# Nanobody mutations against an MDMPI C-terminal domain-containing protein

The target was an MDMPI C-terminal domain-containing protein from Thermomonosporaceae.

Target sequence: MDDGRTPELRLAALAAHLSARRLDVGLDSRGLRVRKAQAKGHVEDTISCRVRPEDGGRLWYFTSGGEPIAPADRVTDAAVFVLGHLAGEGR

Starting nanobody, numbered sequentially along the chain: QVQLQESGGGLVQAGGSLRLSCAGSGRGFSSLDMAWFRQAPGKEREFVSSIFSIGGATVYRDSVKGRFTIARDNAANAVYLQMNSLKPEDTAVYYCAAYDGLMDIKYWGQGTQVTVSS

Folding the sequences together gives this model.
Amino acid sequence: MDDGRTPELRLAALAAHLSARRLDVGLDSRGLRVRKAQAKGHVEDTISCRVRPEDGGRLWYFTSGGEPIAPADRVTDAAVFVLGHLAGEGR
Amino acid sequence: QVQLQESGGGLVQAGGSLRLSCAGSGRGFSSLDMAWFRQAPGKEREFVSSIFSIGGATVYRDSVKGRFTIARDNAANAVYLQMNSLKPEDTAVYYCAAYDGLMDIKYWGQGTQVTVSS
């Protein structure tokens, strides 16, 4: 039925970590939307999880621009990256 | 080894409610993260909701947020999915899954059919 690794569970795990850090998160077929309120408006990104051929086909998280974030089994590292990524987007 | 068995599916009119149950057997159920997936005919299996063993954090697919509630009862070795305000697009076979902290699915149930008529 399944190989036991699903991108959706990896995105759900990241969603839980980001929500614990008080980010607004949403999960749909396009990926994991993360949003941070700013003084004027907001910054957001949509995180995807997919195989990275360059790393032996391991699952990775990616920004909407295609930038690799972290291997999907490194969910805490991914959350830290996303927080820094959103902070950089607002400056 | 953990075994999972879903129940509670059926036919319901749009706007109605169903409560799915996932009964676990075996040791270590309370230490597993649990999830619900669904698969409609001709579509890929999709994530619905999860509940983590540590901290009890819950995650929902956006299309079900506010309508579905996942809960667990470790004393009963069970996970539940309360589905309210059901829509025809919720029609699918619903699967219970258990996975560990490495986010690998270790066990799947056999599935329970939910059919929502318009």
């Amino acid at each position: 039925m399944d190989d036991g690794r699903t991108p959706e569970l990896r995105l759900a795990a990241l969603a839980a970590h980001l929500s614990a850090r008080r980010l607004d998160v949403g999960l749909d077929s396009r990926g994991l939307r993360v949003r941070k309120a700013q003084a004027k408006g907001h910054v957001e990104d949509t995180i995807s999880c997919r195989v990275r051929p360059e790393d032996g086909g391991r699952l990775w998280y990616f920004t909407s621009g295609g930038e690799p974030i972290a291997p999907a089994d490194r969910v805490t590292d991914a959350a830290v990256f996303v927080l820094g990524h959103l902070a950089g987007e607002g400056r | 080894q953990v075994q999972l068995q879903e129940s509670g599916g059926g036919l319901v009119q749009a706007g109605g409610s169903l409560r799915l149950s996932c009964a676990g057997s075996g040791r270590g159920f309370s230490s597993l993260d649990m999830a619900w997936f669904r698969q409609a005919p001709g579509k890929e299996r999709e994530f619905v909701s999860s509940i983590f063993s540590i901290g009890g954090a819950t995650v929902y697919r956006d299309s079900v947020k506010g309508r579905f509630t996942i809960a667990r009862d470790n004393a009963a070795n069970a996970v539940y999915l309360q589905m309210n305000s059901l829509k025809p697009e919720d029609t699918a076979v619903y699967y219970c899954a258990a996975y560990d902290g490495l986010m690998d699915i270790k066990y799947w149930g056999q599935g329970t059919q939910v059919t929502v008529s318009s």

All structures and binding effects described here were predicted by computation, and none was measured.

## CDR3 and the surface facing the target helix

Step 1 combined A35M and D104S. The binder's Ala35, in CDR1, grazed target Leu9, while Asp104, in CDR3, formed a salt bridge with target Arg10. Introducing the pair sharply decreased predicted affinity, and the starting design remained the incumbent. The variant could not be placed reliably on the target, and the two mutations' effects could not be separated.

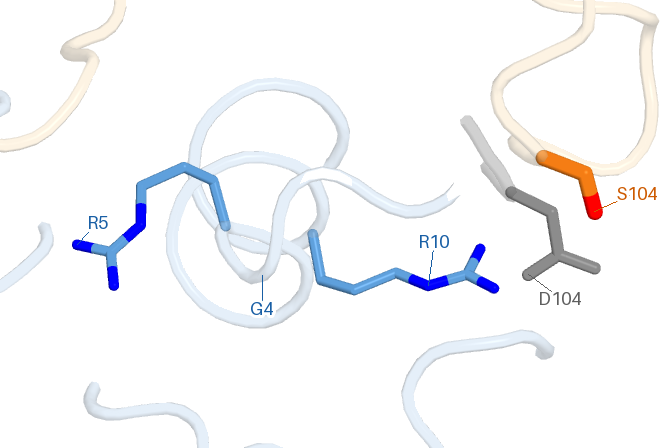
D104S near target Gly4, Arg5 and Arg10, with the old side chain gray, the new one orange and target residues blue. In every panel, a dashed line is a polar contact in that particular model; the discussion ignores those that don't recur across predictions.

Step 2 was M103D, at a CDR3 methionine resting against target Arg10 and Ala13. Upon this mutation, the complex was predicted to form about as readily, and Met103 was kept. The aspartate made a salt bridge with Arg10 but sat near the like charge of target Asp73, and binder Leu102 lost its backbone hydrogen bond to Arg10. Gains and costs probably cancelled.

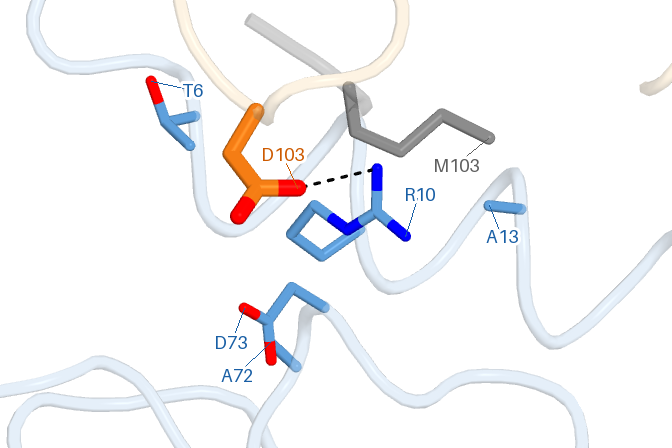
M103D with target Thr6, Arg10, Ala13 and Asp73.

Step 3 paired S50D with Y99W. Ser50, in CDR2, lightly touched target Ala12, and Tyr99, in CDR3, lay against target Leu9. In this variant, the predicted interaction was greatly weakened, so the pair was dropped. No dependable binding mode emerged. A charge beside a nonpolar helix face or an oversized ring could each have been responsible.

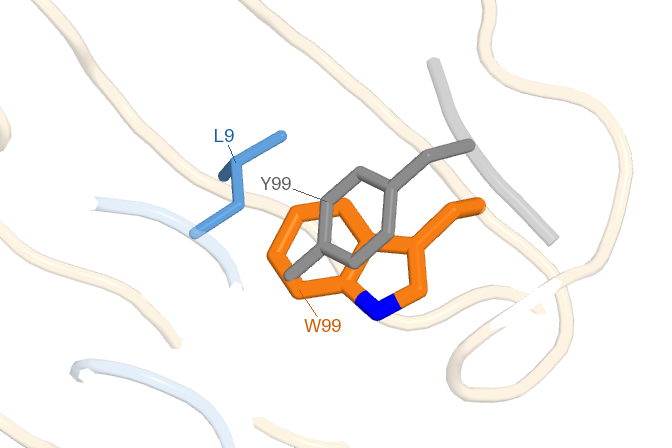
Y99W beside target Leu9.

## Around target Leu9, Ala12 and Ala16

Step 4 was V59Y, at a CDR2 valine nestled against Ala12 and Ala16, a turn apart on the target helix. Introduced into this binder, it was a major setback for predicted binding and was discarded. The model left the complex uncertain. Alanines let a partner approach the helix backbone closely, which may have left no room for a tyrosine ring.

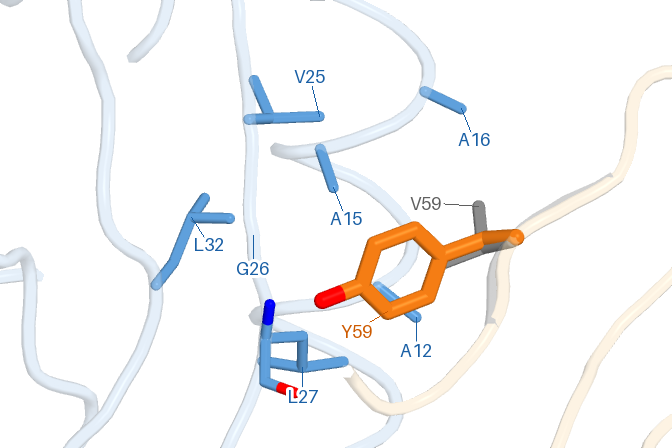
V59Y overlaid on the earlier design's pose, with target Ala12, Ala15, Ala16 and Leu27.

Step 5, A35G, removed the methyl group that brushed target Leu9. The predicted outcome for engagement of the target was a loss, and Ala35 stayed. The variant's placement was unreliable. So slight a contact hardly explained the result, although the alanine may also have supported the nanobody's own fold.

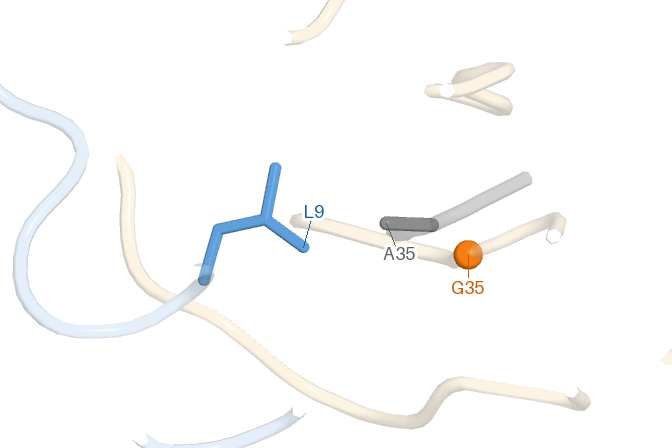
A35G near target Leu9.

Step 6 was A57P, at a CDR2 residue in marginal contact with target Ala16. For the binder in complex with the target, this was computed to be roughly affinity-neutral, and the incumbent was unchanged. Proline touched Ala16 just as lightly, suggesting a peripheral position that could accept a stiffer backbone.

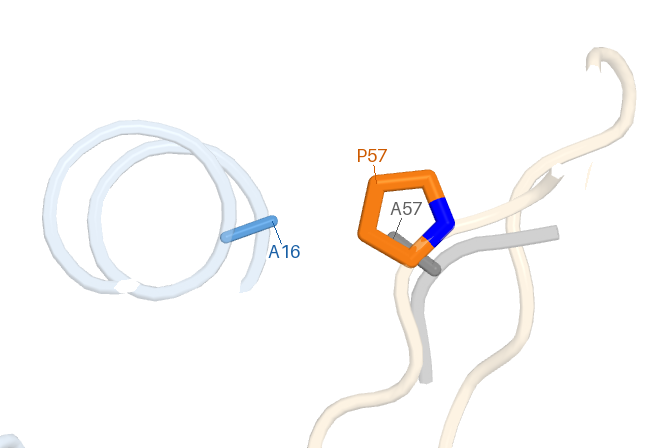
A57P near target Ala16.

## CDR3 along the start of the helix

Step 7, I105V, shortened a CDR3 side chain that leaned on target Leu9. Introducing it increased predicted affinity, and the variant became the incumbent. Val105 made light contacts with target Asp3, Gly4, Thr6 and Leu9, and neighboring binder Asp104 now met Gly4. Removing one carbon may have let the loop settle closer to the target's N-terminal segment.

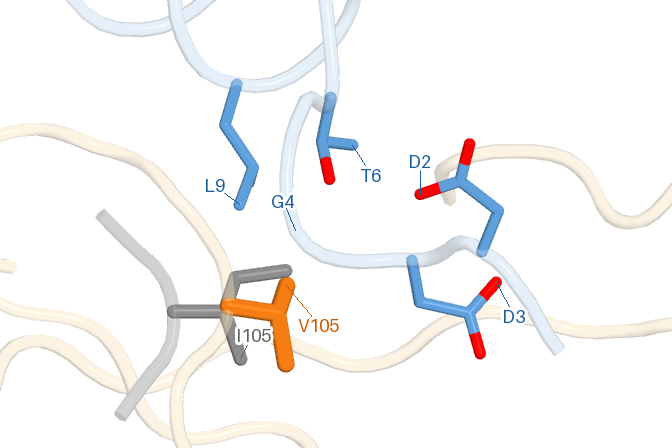
I105V with target Asp3, Gly4, Thr6 and Leu9.

Step 8 combined L102N and M103G in CDR3. The backbone of Leu102 had hydrogen-bonded to target Arg10, and Met103 lay across Arg10 and Ala13. Upon the double mutation, the complex was predicted to form far less readily, and the incumbent stood. No trustworthy pose was found. Losing adjacent hydrophobic side chains while adding a flexible glycine may have unsettled the loop, but neither mutation could be blamed individually.

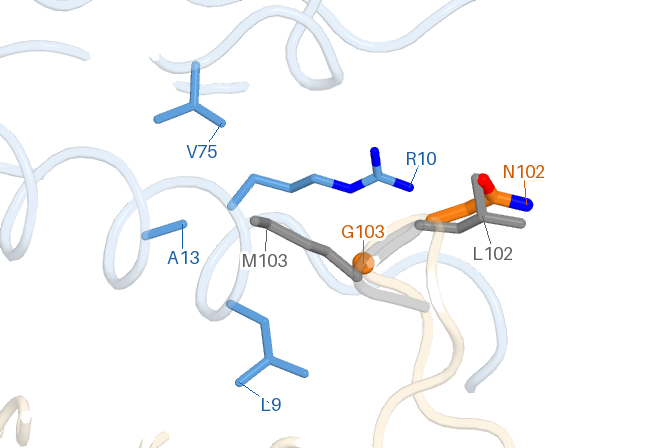
M103G and L102N overlaid on the earlier design's pose, with target Leu9, Arg10 and Ala13.

## CDR2 and the side chains around Leu9

Step 9, V59S, put a small polar residue where valine covered target Ala12 and Ala16. In this variant, the modelled interaction was severely weakened, and valine was retained. The binder's position on the target was uncertain. With both tyrosine and serine faring badly, the site seemed to need nonpolar contact of a particular size.

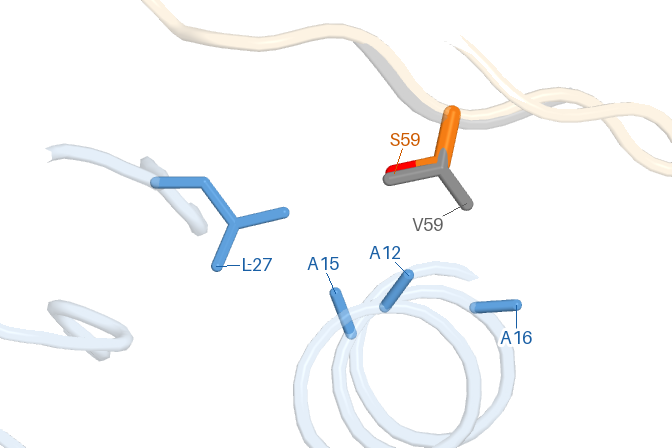
V59S overlaid on the earlier design's pose, with target Ala12, Ala15, Ala16 and Leu27.

Step 10 made F52L and V59I together in CDR2. Phe52 sat against target Ala13 and Ala16, next to the contact of Val59 with Ala12 and Ala16. Introduced into the incumbent, the pair was a large setback for predicted binding and was rejected. The model gave no convincing complex. Both replacements were hydrophobic, so shape probably mattered, although either could have caused the loss.

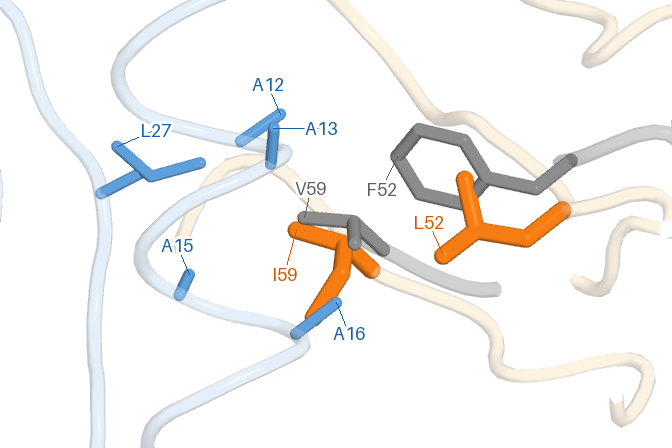
V59I and F52L with target Ala12, Ala13, Ala15 and Ala16.

Step 11, Y99F, removed the hydroxyl from the ring adjoining target Leu9. The predicted outcome for engagement was essentially no change, and the mutation was not adopted. Phenylalanine kept the Leu9 contact, while a salt bridge between the incumbent's framework Arg45 and target Asp3 disappeared. Neither the hydroxyl nor that bridge appeared to contribute much.

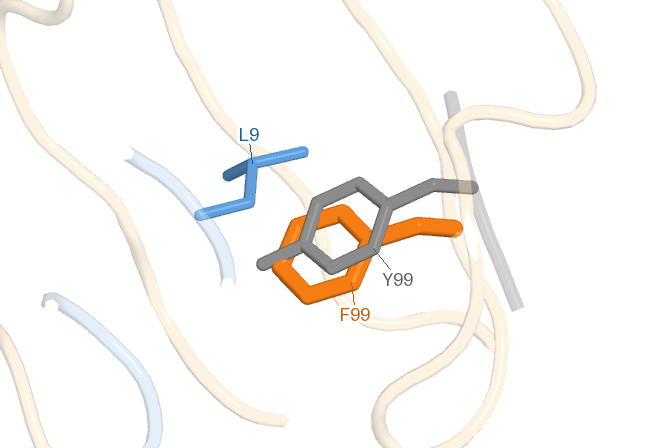
Y99F beside target Leu9.

Step 12, A35I, enlarged the CDR1 alanine at the edge of target Leu9. For the complex, this was predicted to be a strongly affinity-reducing change, and it was set aside. The variant had no reliable pose. Taken with the glycine result and the methionine-containing pair, this suggested a space suited to about one methyl group.

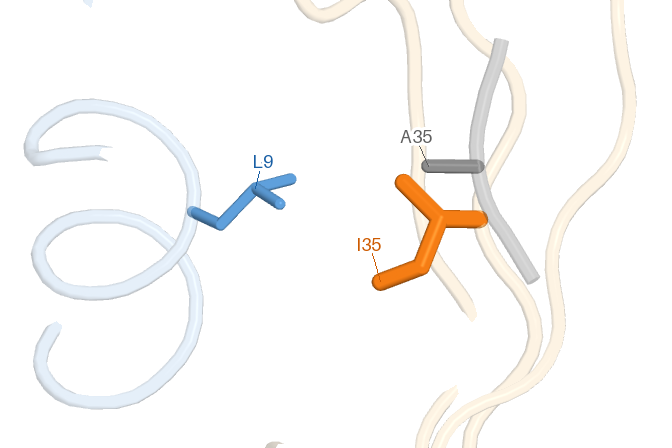
A35I near target Leu9.

Step 13 was V59M, again at the valine facing target Ala12 and Ala16. Introducing methionine decreased predicted affinity, so Val59 stayed. The longer chain kept those contacts and reached Ala15, while the bridge from binder Arg45 to target Asp3 was lost. Flexibility may have let methionine fit where tyrosine could not, yet touching more of the helix did not make up for losing valine's compact shape.

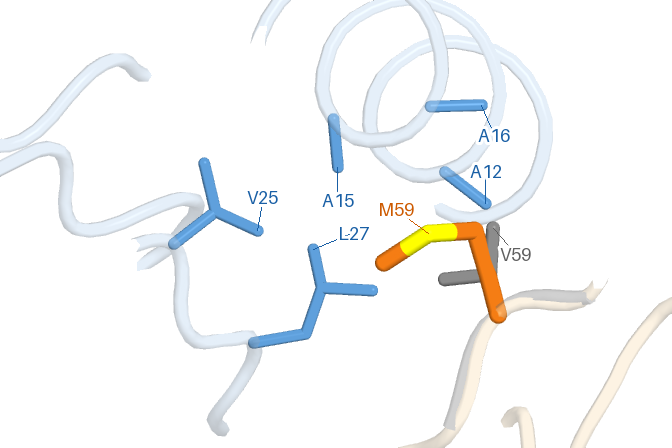
V59M with target Ala12, Ala15, Ala16 and Leu27.

## The helix and the Asp73 loop

Step 14, D104G, removed the CDR3 side chain that contacted target Gly4 and formed a salt bridge with Arg10. Upon this mutation, the complex was predicted to form more readily, making it the new incumbent, with Val105 retained. Gly104 only skimmed target Thr6. Binder Met103 left Arg10 and Ala13, the Arg45 bridge to Asp3 was lost, and Leu102 came against target Asp73. Glycine's backbone freedom probably allowed a loop arrangement worth more than the contacts surrendered.

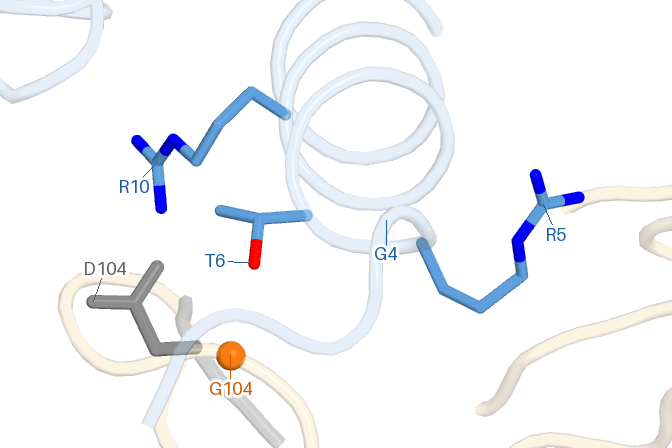
D104G with target Gly4, Arg5, Thr6 and Arg10.

Step 15 combined Y99A and L102N in CDR3, where Tyr99 rested on target Leu9 and Leu102 on target Asp73. In this variant, the predicted interaction was strengthened, and both mutations joined the incumbent. Ala99 only grazed Leu9. Asn102 stayed against Asp73 and hydrogen-bonded to its backbone and to Arg10, as suits an amide in polar surroundings.

The rest of the binder adjusted too. Phe37 and Phe47 left target Leu9 as Phe52 reached it, Phe37 met Glu8, Arg45 met Arg5, and Lys65 lost its hydrogen bond to the Val25 backbone. A smaller residue at 99 may have let the helix reseat, but neither mutation could be credited alone. L102N had also been part of the unfavorable pair in step 8, so its neighbors probably mattered.

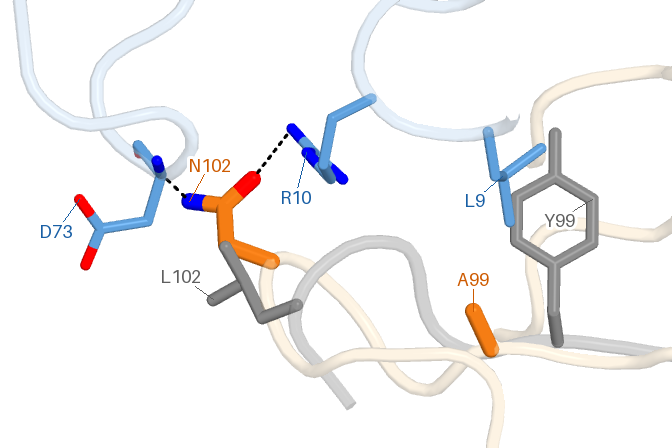
L102N and Y99A with target Leu9, Arg10 and Asp73.

Step 16, V59L, changed the CDR2 valine that still lay against target Ala12 and Ala16. Introduced into this binder, it was a severe setback for predicted binding, and the incumbent held. No dependable pose resulted. Leucine is longer and branches farther from the backbone, so this again suggested that hydrophobicity without valine's shape was insufficient.

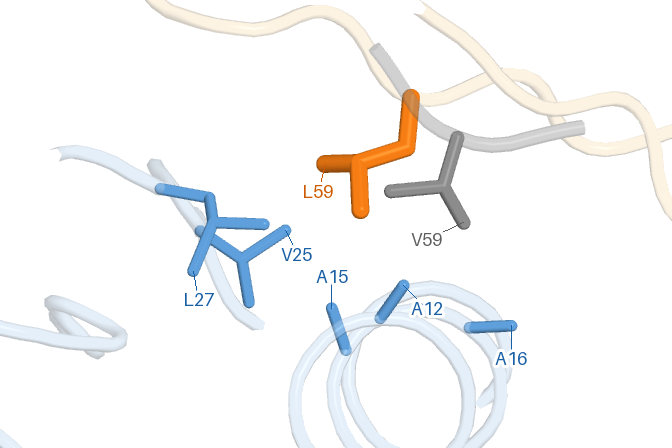
V59L with target Ala12, Ala15, Ala16 and Leu27.

Step 17, A99M, lengthened the CDR3 residue now only just in reach of target Leu9. The predicted outcome for engagement was a large loss, and Ala99 was kept. Met99 pressed against Leu9, binder Phe37 and Phe47 returned to Leu9, and Val59 reached Ala15. However, Phe37 left Glu8, Phe52 left Leu9, and Val105 lost a backbone hydrogen bond to target Thr6. Bulk at 99, tolerated in earlier designs, apparently undid the newer seating of the helix.

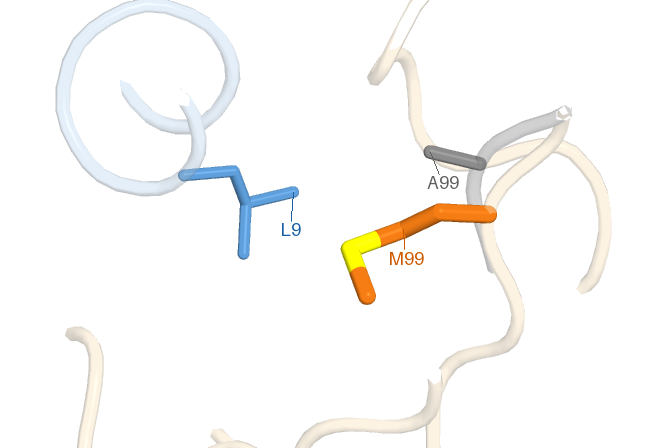
A99M beside target Leu9.

Step 18 paired G104S with V105W in CDR3. Gly104 lightly touched target Thr6, while Val105 hydrogen-bonded to Thr6 through its backbone and lay against Leu9. For the complex, the pair was predicted to be strongly affinity-reducing, and it was not kept. The variant could not be positioned with confidence. Serine may have restricted the loop, or tryptophan may have crowded a site where valine had outperformed isoleucine.

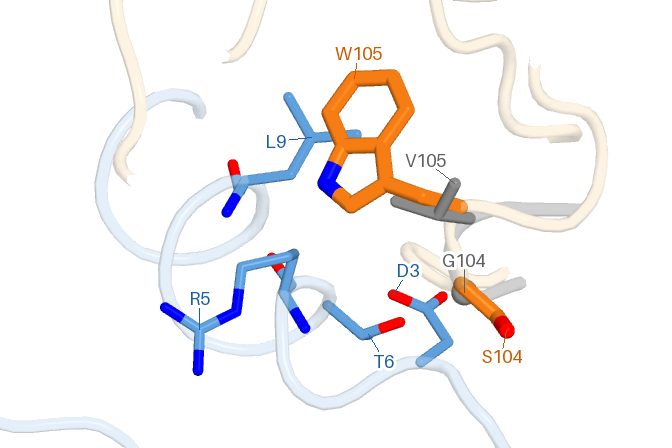
V105W and G104S overlaid on the earlier design's pose, with target Asp3, Arg5, Thr6 and Leu9.

## The complex as a whole

The best design was the incumbent from step 15, carrying Y99A, L102N, D104G and I105V. Its predicted binding was far better than that of the starting nanobody, and its interface was modelled with confidence.

Final sequence: QVQLQESGGGLVQAGGSLRLSCAGSGRGFSSLDMAWFRQAPGKEREFVSSIFSIGGATVYRDSVKGRFTIARDNAANAVYLQMNSLKPEDTAVYYCAAADGNMGVKYWGQGTQVTVSS

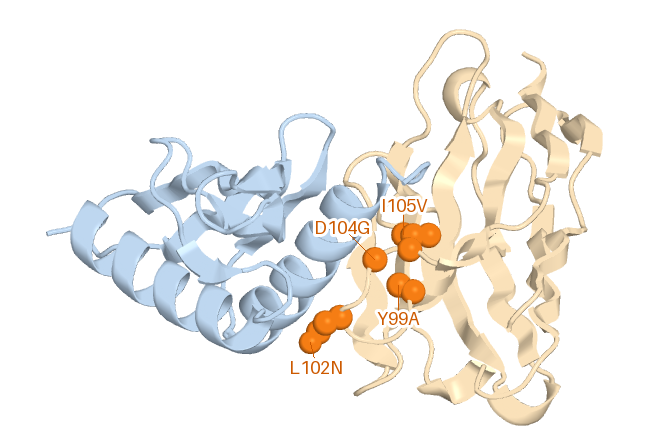
The final complex, with the target pale blue, the binder pale orange and side chains that differ from the start as orange spheres.

## What the predictions favor

The predictions favored a close fit to the target helix from Arg5 to Ala16. On its nonpolar face, binder Phe52 covered Leu9, Ala12, Ala13 and Ala16, and Val59 met Ala12 and Ala16. Position 59 preferred its small, branched, nonpolar side chain to every substitute tried alone. Position 35 likewise preferred alanine to a smaller or larger residue.

The nanobody's framework supplied much of the remaining interface. Phe37, Arg45 and Trp108 surrounded target Arg5, which formed a salt bridge with Glu44, and Phe47 contacted target Glu8, Ala12 and Leu27. Binder Asp62 hydrogen-bonded to the backbone of Leu27 in the target strand and paired with Arg33, despite the nearby like charge of Asp28. These binder residues were never mutated, so their importance was inferred from the model alone.

In CDR3, the predictions favored smaller side chains: valine at 105 against target Leu9, with its backbone bonded to Thr6, and glycine at 104. They also favored, as a pair, alanine at 99 and a hydrogen-bonding asparagine at 102 facing target Arg10 and Asp73. They argued against adding bulk around Leu9 or over the helix alanines, and against valuing a salt bridge for its own sake, since a new one to Arg10 brought no predicted gain and the binder improved when the original one was removed.